# Interface mutations in a minibinder designed against a PadR family regulator

The target was a PadR family transcriptional regulator from Bacillales.

Target sequence: MDKEQWKGNMDLLILSLLKREDMYGFQIINRVSGISENKYSLSEGTLYSVLKRLQRKQIINSYWGNESQGGRRKYYKITDTGKRLHEEKLFSWQAINHIIKKVNEE

Starting binder sequence: GFTEEDAKRLLDTEEQRGLIARVRRLRRELEATGGSDGAVVDAYDNDIDAAFDLAFALVEAYVKGSGAEIEAALDIAFAELRRQMEEQ

Modelled complex:
């Protein structure tokens, strides 16, 4: 897969997950593996590159969870700006997907 | 520009080496237990997050350029960090 296409699709994927609930990094990795039935492997490097870029643009925020003495997890949360971006990306993806499906149905 | 050798030098700190070593150990434990130990899962995720956060901070301090230059450097640095955590 082309790196630029993967980066754009990864933003949509991660924002889609975070729109449902706040998640920490390893949780996102496990969820992507589960949903894709291990067809797609999301590496830590790819994930954290995207997360930090989205955070820098204020599309997501992070916070530390209130956990027991066993440790804290850094959760990521979609912002209002991020929700608007997600809606735009999802709409565009759905429109393109619909056109491609139509062409391939003959 | 920012090279693989730059990434190796940048990541070669006591703190980062310590995080990498712990991540490698915890990954082996998770594989051995099938991920059944919640405390090990928590420690693993925390140390991975800390390792990438530290690498990000080091790249930002080192690379004083455009956003595109920083992103390119991050790609290289994160790939190198992943290689070290995976025990190549």
């Amino acid at each position: 897969m082309d790196k630029e296409q993967w980066k754009g699709n990864m933003d949509l994927l991660i924002l889609s997950l975070l729109k449902r609930e706040d998640m920490y990094g390893f949780q996102i990795i496990n969820r992507v593996s589960g949903i894709s039935e291990n067809k797609y492997s999301l590496s830590e490097g790819t994930l954290y590159s995207v997360l930090k870029r989205l955070q820098r643009k204020q599309i997501i925020n992070s916070y530390w969870g209130n956990e027991s003495q066993g440790g804290r997890r850094k959760y990521y949360k979609i912002t209002d700006t991020g929700k608007r971006l997600h809606e735009e990306k999802l709409f565009s993806w759905q429109a393109i997907n619909h056109i491609i499906k139509k062409v391939n149905e003959e | 520009g920012f090279t693989e050798e730059d990434a190796k030098r940048l990541l070669d700190t006591e703190e980062q080496r310590g995080l990498i070593a712990r991540v490698r150990r915890l990954r082996r434990e998770l594989e051995a237990t099938g991920g059944s130990d919640g405390a090990v899962v928590d420690a693993y995720d925390n140390d991975i997050d800390a390792a990438f956060d530290l690498a990000f901070a080091l790249v930002e301090a080192y690379v004083k350029g455009s956003g595109a230059e920083i992103e390119a450097a991050l790609d290289i640095a994160f790939a190198e960090l992943r290689r070290q955590m995976e025990e190549q």

All structures and outcomes described here were predicted rather than measured, and real binding may differ.

## 1. Asp53 to Trp

With Asp53 changed to Trp, the binder ranked far below the starting design in predicted binding. Asp53, on binder helix 3, had formed salt bridges with target Lys52 and Lys74, which a bulky, neutral indole could not reproduce. The starting interface may have been too marginal to absorb that change, but the variant could not be placed reliably, leaving the cause uncertain. The starting design remained the current lead.

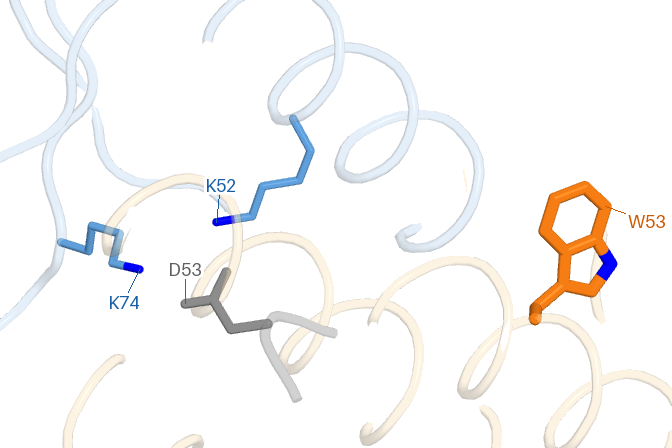
Binder Asp53 (gray) to Trp (orange), overlaid on the earlier design's pose, with target Lys52 and Lys74 (blue). Dashes in these pictures mark polar contacts in a single prediction; the text counts only contacts that most of the models share.

## 2. Asp45 to Phe

Once Asp45 to Phe was included, the binder was expected to outbind the current lead by a wide margin. The aspartate, on helix 3, had hydrogen-bonded to the backbone of target Phe26. The new ring nestled among target Gly25, Phe26, Ile29, Glu44 and Tyr48, although binder Tyr44 lost contact with Phe26. Covering this largely nonpolar patch with an aromatic ring probably gained more than burying a charge there had. The mutation was carried forward.

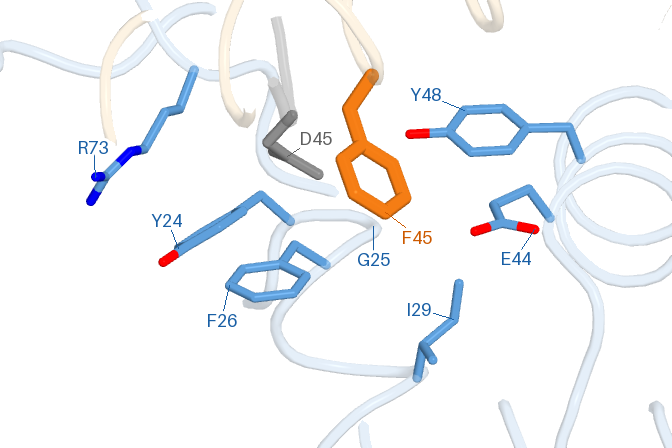
Binder Asp45 to Phe, among target Gly25, Phe26, Ile29, Glu44 and Tyr48.

## 3. Val41 to Ile

With Val41 to Ile, predicted binding stayed about the same. Both side chains rested against target Phe26 from helix 3, and the extra carbon reached no new partner. Valine apparently sufficed for this hydrophobic contact and was retained.

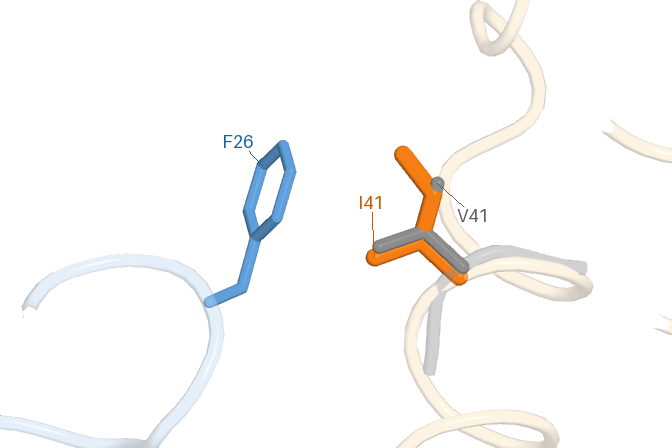
Binder Val41 to Ile, beside target Phe26.

## 4. Phe45 to Ile, Asn46 to Gln, Arg82 to Leu and Met85 to Asn

Introduced together, Phe45 to Ile, Asn46 to Gln, Arg82 to Leu and Met85 to Asn were a major setback for modelled binding. Ile45 met target Tyr24, Phe26 and Arg73, leaving most of the patch that the ring had covered. Asn46 had lain against target Trp64 and hydrogen-bonded to the Arg72 backbone, whereas glutamine only grazed Arg72.

On helix 4, Leu82 kept contact with target Gly45 but lost the hydrogen bond to Ser49, and binder position 85 had no lasting contact in either form. New links from binder Asp42 to target Ser68 and from binder Glu71 to target Lys57 did not compensate. The losses at 45 and 46 were plausible causes, though neither was isolated. The set was discarded.

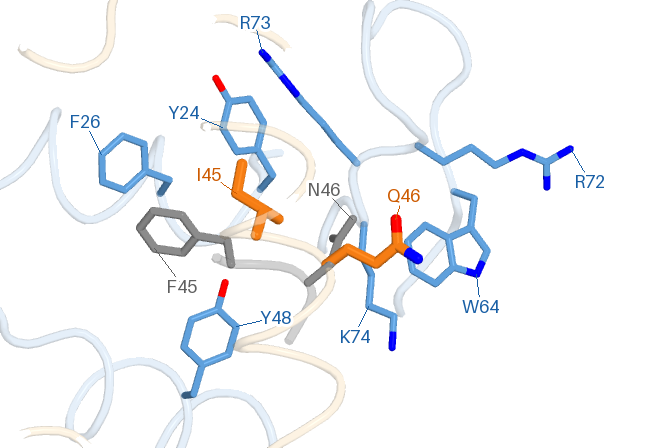
Binder Phe45 to Ile and Asn46 to Gln, near target Tyr24, Phe26, Tyr48, Trp64, Arg72 and Arg73.

## 5. Asp49 to Tyr

With Asp49 changed to Tyr, the variant was predicted to rank well below the current lead. From helix 3, Asp49 had leaned on target Tyr48 and Lys74, formed salt bridges with Lys52 and Lys74, and hydrogen-bonded to Tyr76. No reliable binding arrangement emerged for the variant. A compact carboxylate probably suited this basic site better than a large neutral ring, and Asp49 was kept.

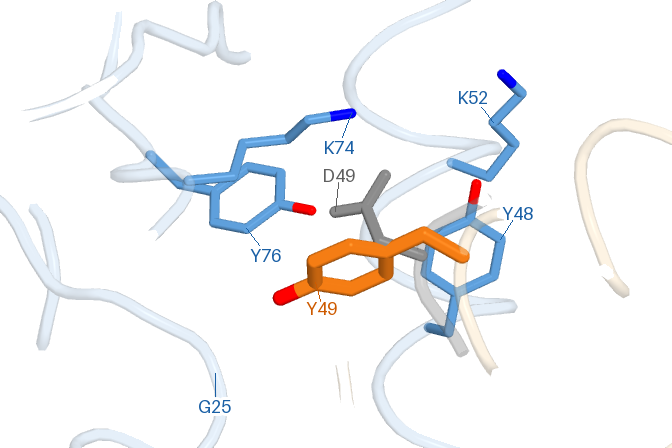
Binder Asp49 to Tyr, with target Tyr48, Lys52, Lys74 and Tyr76.

## 6. Glu86 to Phe

Carrying Glu86 to Phe, the binder was expected to outbind the current lead. The glutamate, near the end of helix 4, had only brushed target Ser43, while phenylalanine lay against Glu44 and Gly45. Binder Arg27 also gained a salt bridge with target Glu44, and binder Ile70 reached target Arg56. Added surface contact and the removal of a negative charge near Glu44 may both have helped. This variant became the current lead.

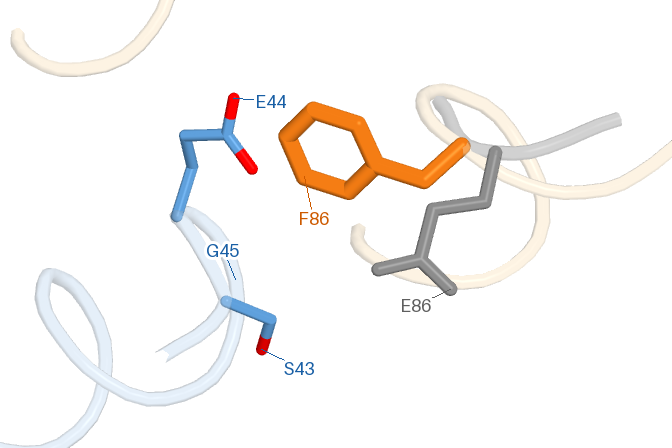
Binder Glu86 to Phe, beside target Ser43, Glu44 and Gly45.

## 7. Arg82 to Ala

Computed binding held roughly steady with Arg82 to Ala. Shortening this helix 4 side chain removed a hydrogen bond to target Ser49 and left only a glancing contact with Gly45. These interactions seemed to contribute little on balance, perhaps because ordering a flexible arginine carries its own cost. The mutation was not adopted.

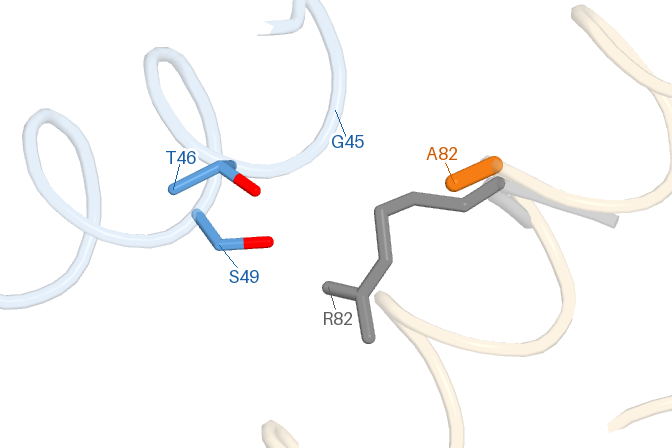
Binder Arg82 to Ala, near target Gly45, Thr46 and Ser49.

## 8. Ile48 to Trp

Introduced into the current lead, Ile48 to Trp was a large setback for predicted binding. Isoleucine, on helix 3, had fitted against target Glu44 and Tyr48. Tryptophan touched both and also Gly45, but binder Arg27 and Phe86 lost their interactions with target Glu44. The indole probably crowded an already filled region at its neighbours' expense, and Ile48 stayed.

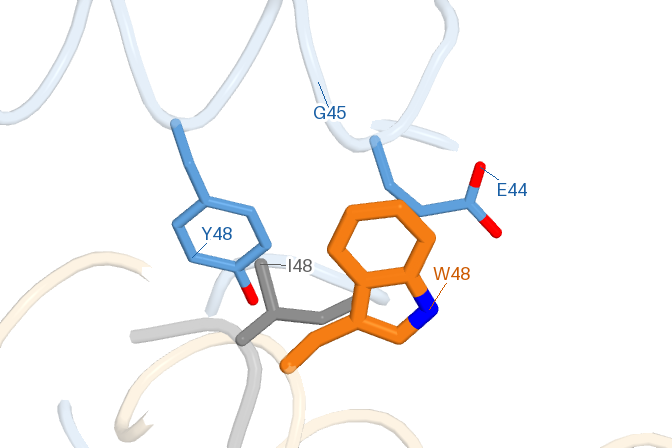
Binder Ile48 to Trp, with target Glu44, Gly45 and Tyr48.

## 9. Asp49 to Asn, Phe52 to Arg, Asp53 to Tyr and Glu71 to Asn

With Asp49 to Asn, Phe52 to Arg, Asp53 to Tyr and Glu71 to Asn, the binder ranked far beneath the current lead in modelled binding. The aspartates had paired with target Lys52 and Lys74, and Glu71 on helix 4 with target Arg56. Binder Phe52 had covered target Gly45, Tyr48, Ser49 and Lys52. Removing acids and adding a positive charge opposite this basic surface likely spoiled the charge match. The complex could not be modelled with confidence, however, and no single mutation could be blamed. None was kept.

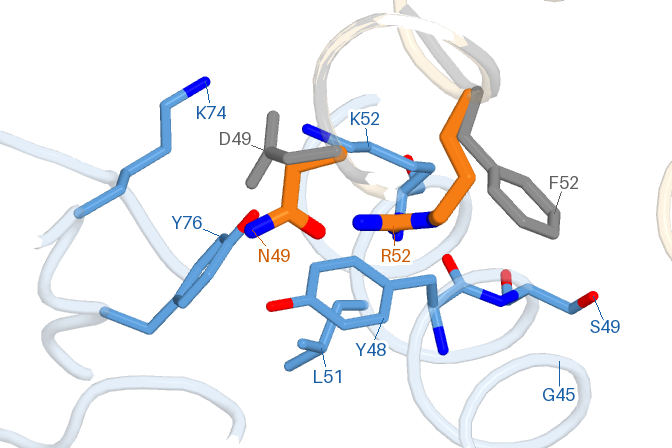
Binder Phe52 to Arg and Asp49 to Asn, overlaid on the earlier design's pose, near target Tyr48, Ser49, Lys52, Lys74 and Tyr76.

## 10. Arg27 to His, Asp49 to Gln, Glu71 to Trp and Arg82 to Thr

When Arg27 to His, Asp49 to Gln, Glu71 to Trp and Arg82 to Thr were included, the binder was expected to underperform the current lead severely. His27, on helix 2, lost the salt bridge to target Glu44. Gln49 still contacted target Tyr48, Lys74 and Tyr76 but lacked the charge to pair with the lysines. Trp71 exchanged a salt bridge with target Arg56 for contact with Arg53, and Thr82 merely skimmed target Glu44 and Gly45.

The whole binder also shifted. Its Phe52 and Phe78 gained contacts, while its Val41, Asp42 and Tyr44 lost interactions with target Phe26, Arg73 and Glu44, respectively. The result was consistent with a need for charge at position 49, without isolating it. The current lead was unchanged.

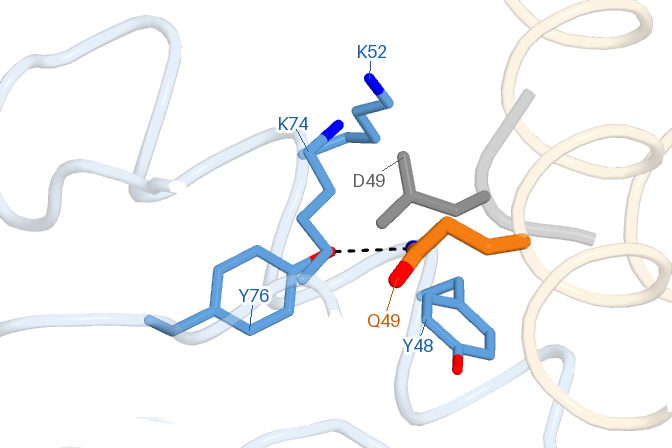
Binder Asp49 to Gln, with target Tyr48, Lys52, Lys74 and Tyr76.

## 11. Gly38 to Pro, Asp42 to Asn, Phe56 to Leu and Arg82 to Ser

With Gly38 to Pro, Asp42 to Asn, Phe56 to Leu and Arg82 to Ser, predicted binding went up. On helix 3, Asp42 had formed a salt bridge with Arg73 in a target loop. Asn42 instead hydrogen-bonded to Arg73 and to the backbone of Gly70 and Gly71, in keeping with an amide's ability to both donate and accept. Pro38 lightly touched target Gln69 and Gly70, where glycine had made no stable contact.

Leu56 preserved the contact with target Arg56, while Ser82 lost the bond to target Ser49 and scarcely reached Gly45. Binder Ala39 and Asp53 settled against target Gly70 and Lys52, respectively. Closer engagement of the loop was a plausible explanation, but the gain belonged to the set, and all four mutations were carried forward.

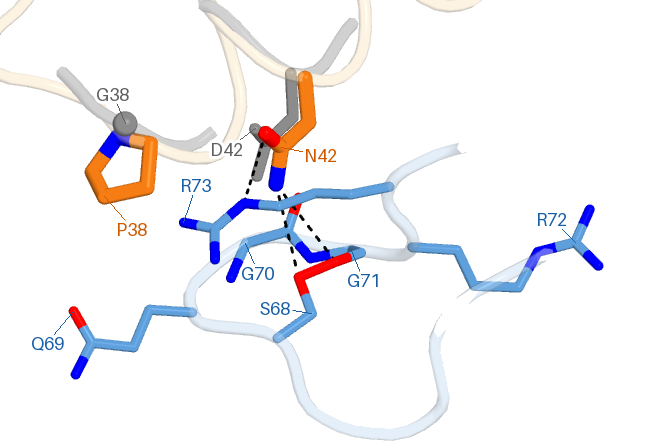
Binder Asp42 to Asn and Gly38 to Pro, beside target residues Ser68 through Arg73.

## 12. Glu71 to Trp

Introduced alone, Glu71 to Trp was a neutral change for computed binding. In the current lead, this helix 4 glutamate formed salt bridges with target Arg53, Arg56 and Lys57. Tryptophan lay along the same residues, and binder Leu74 gained contact with Arg56. Packing against these long basic side chains may have offset the lost charge pairing. Glu71 was retained.

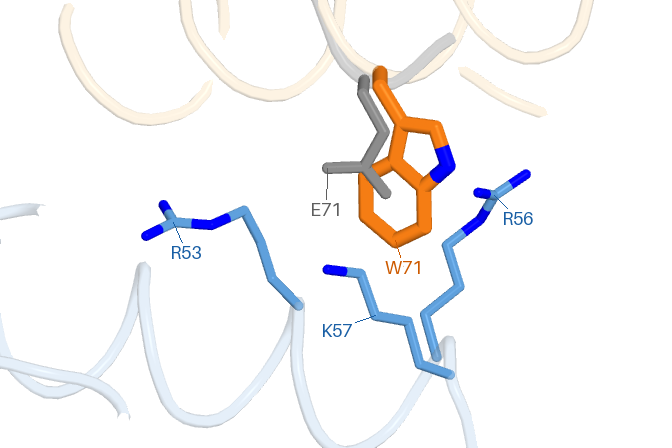
Binder Glu71 to Trp, among target Arg53, Arg56 and Lys57.

## 13. Pro38 to Lys

With Pro38 changed to Lys, the binder was predicted to rank alongside the current lead. Proline's faint contacts with target Gln69 and Gly70 gave way to a positive charge near Arg73. The like charges brought no evident penalty, possibly because a flexible lysine could turn toward solvent. Pro38 remained.

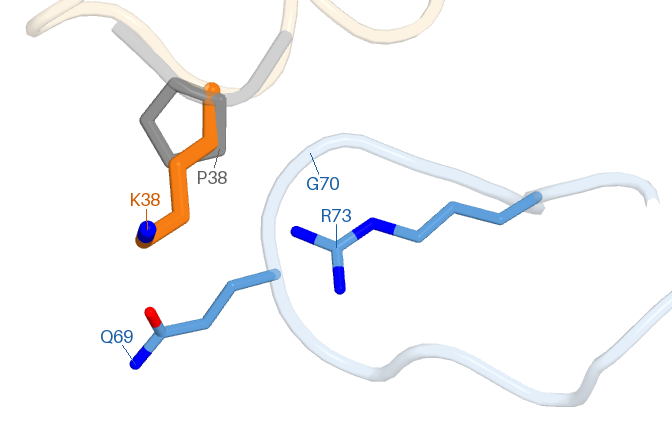
Binder Pro38 to Lys, near target Gln69, Gly70 and Arg73.

## 14. Asp53 to Trp

With Asp53 to Trp included in this later background, the binder was expected to track the current lead closely. The salt bridges to target Lys52 and Lys74 disappeared, but the indole rested on Lys52, which binder Leu56 now also touched. The contrast with step 1 suggested that the mutations acquired since then had made the interface less dependent on Asp53. The mutation was not carried forward.

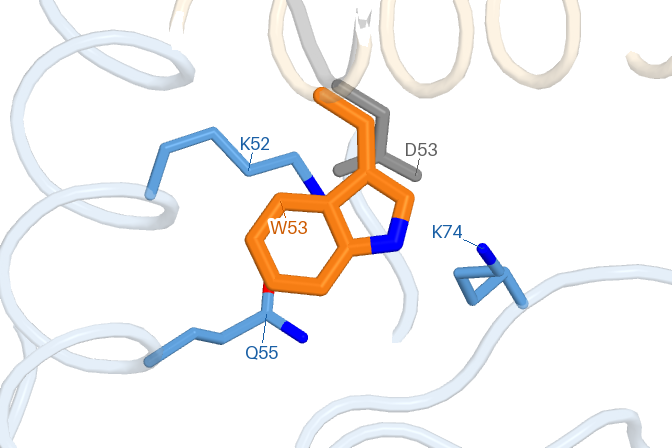
Binder Asp53 to Trp, with target Lys52, Gln55 and Lys74.

## 15. Leu56 to Met

Modelled binding stayed level with Leu56 to Met. Methionine maintained the contact from helix 3 to target Arg56 and extended to Lys52, while binder Asp75 lost its salt bridge with target Arg53. The gain and loss may have cancelled, and leucine was kept.

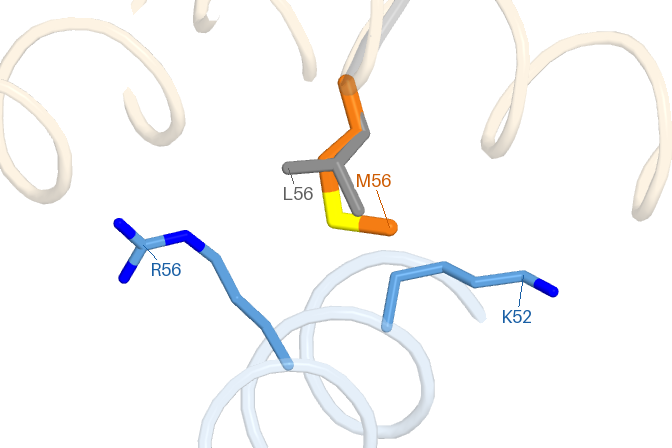
Binder Leu56 to Met, beside target Lys52 and Arg56.

## 16. Ala39 to Ser

Introduced into helix 3, Ala39 to Ser was neutral for predicted binding. Either small side chain sat against target Gly70, and the hydroxyl added no hydrogen bond to the target. Ala39 was retained.

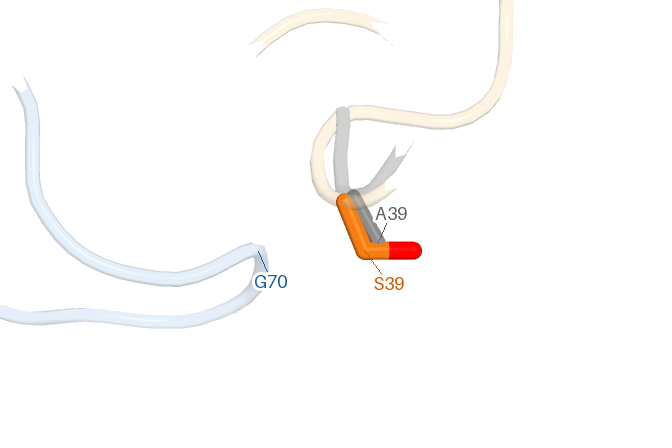
Binder Ala39 to Ser, next to target Gly70.

## The final design and the target's preferences

The best design came from step 11 and ranked far above the start in predicted binding. It carried Gly38 to Pro, Asp42 to Asn, Asp45 to Phe, Phe56 to Leu, Arg82 to Ser and Glu86 to Phe, and its interface was modelled with confidence.

Final binder sequence: GFTEEDAKRLLDTEEQRGLIARVRRLRRELEATGGSDPAVVNAYFNDIDAAFDLALALVEAYVKGSGAEIEAALDIAFAELSRQMFEQ

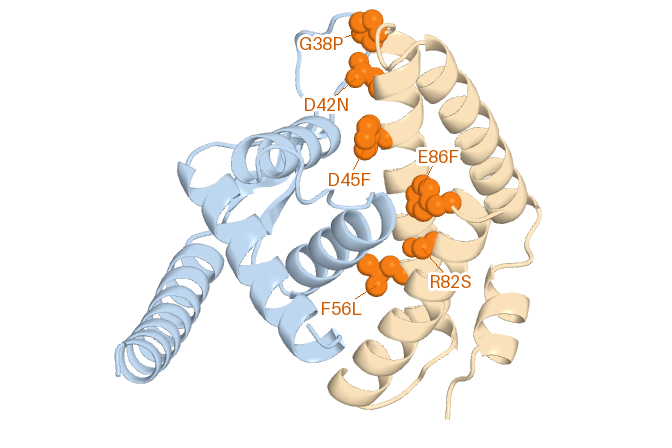
The final complex, with the target pale blue, the binder pale orange and side chains differing from the start as orange spheres.

The predictions favored a hydrophobic centre covering target Phe26, Ile29, Glu44, Gly45 and Tyr48. Phenylalanine in place of an acid at binder positions 45 and 86 had the clearest support, with Val41, a moderately sized Ile48 and Phe52 completing the surface. Beside it, they favored Asp49 facing target Lys52, Lys74 and Tyr76, since every variant that replaced it fared far worse. Binder Asn42 and Asn46 engaged the target's loop backbone, although neither was tested alone.

Binder positions 38, 39, 56, 71 and 82 tolerated the single substitutions tried, while position 53 accepted tryptophan only in the later design. The predictions argued against excess bulk at 48, against replacing the compact acid at 49, and against combinations that stripped acids from the face opposite the target's lysines and arginines.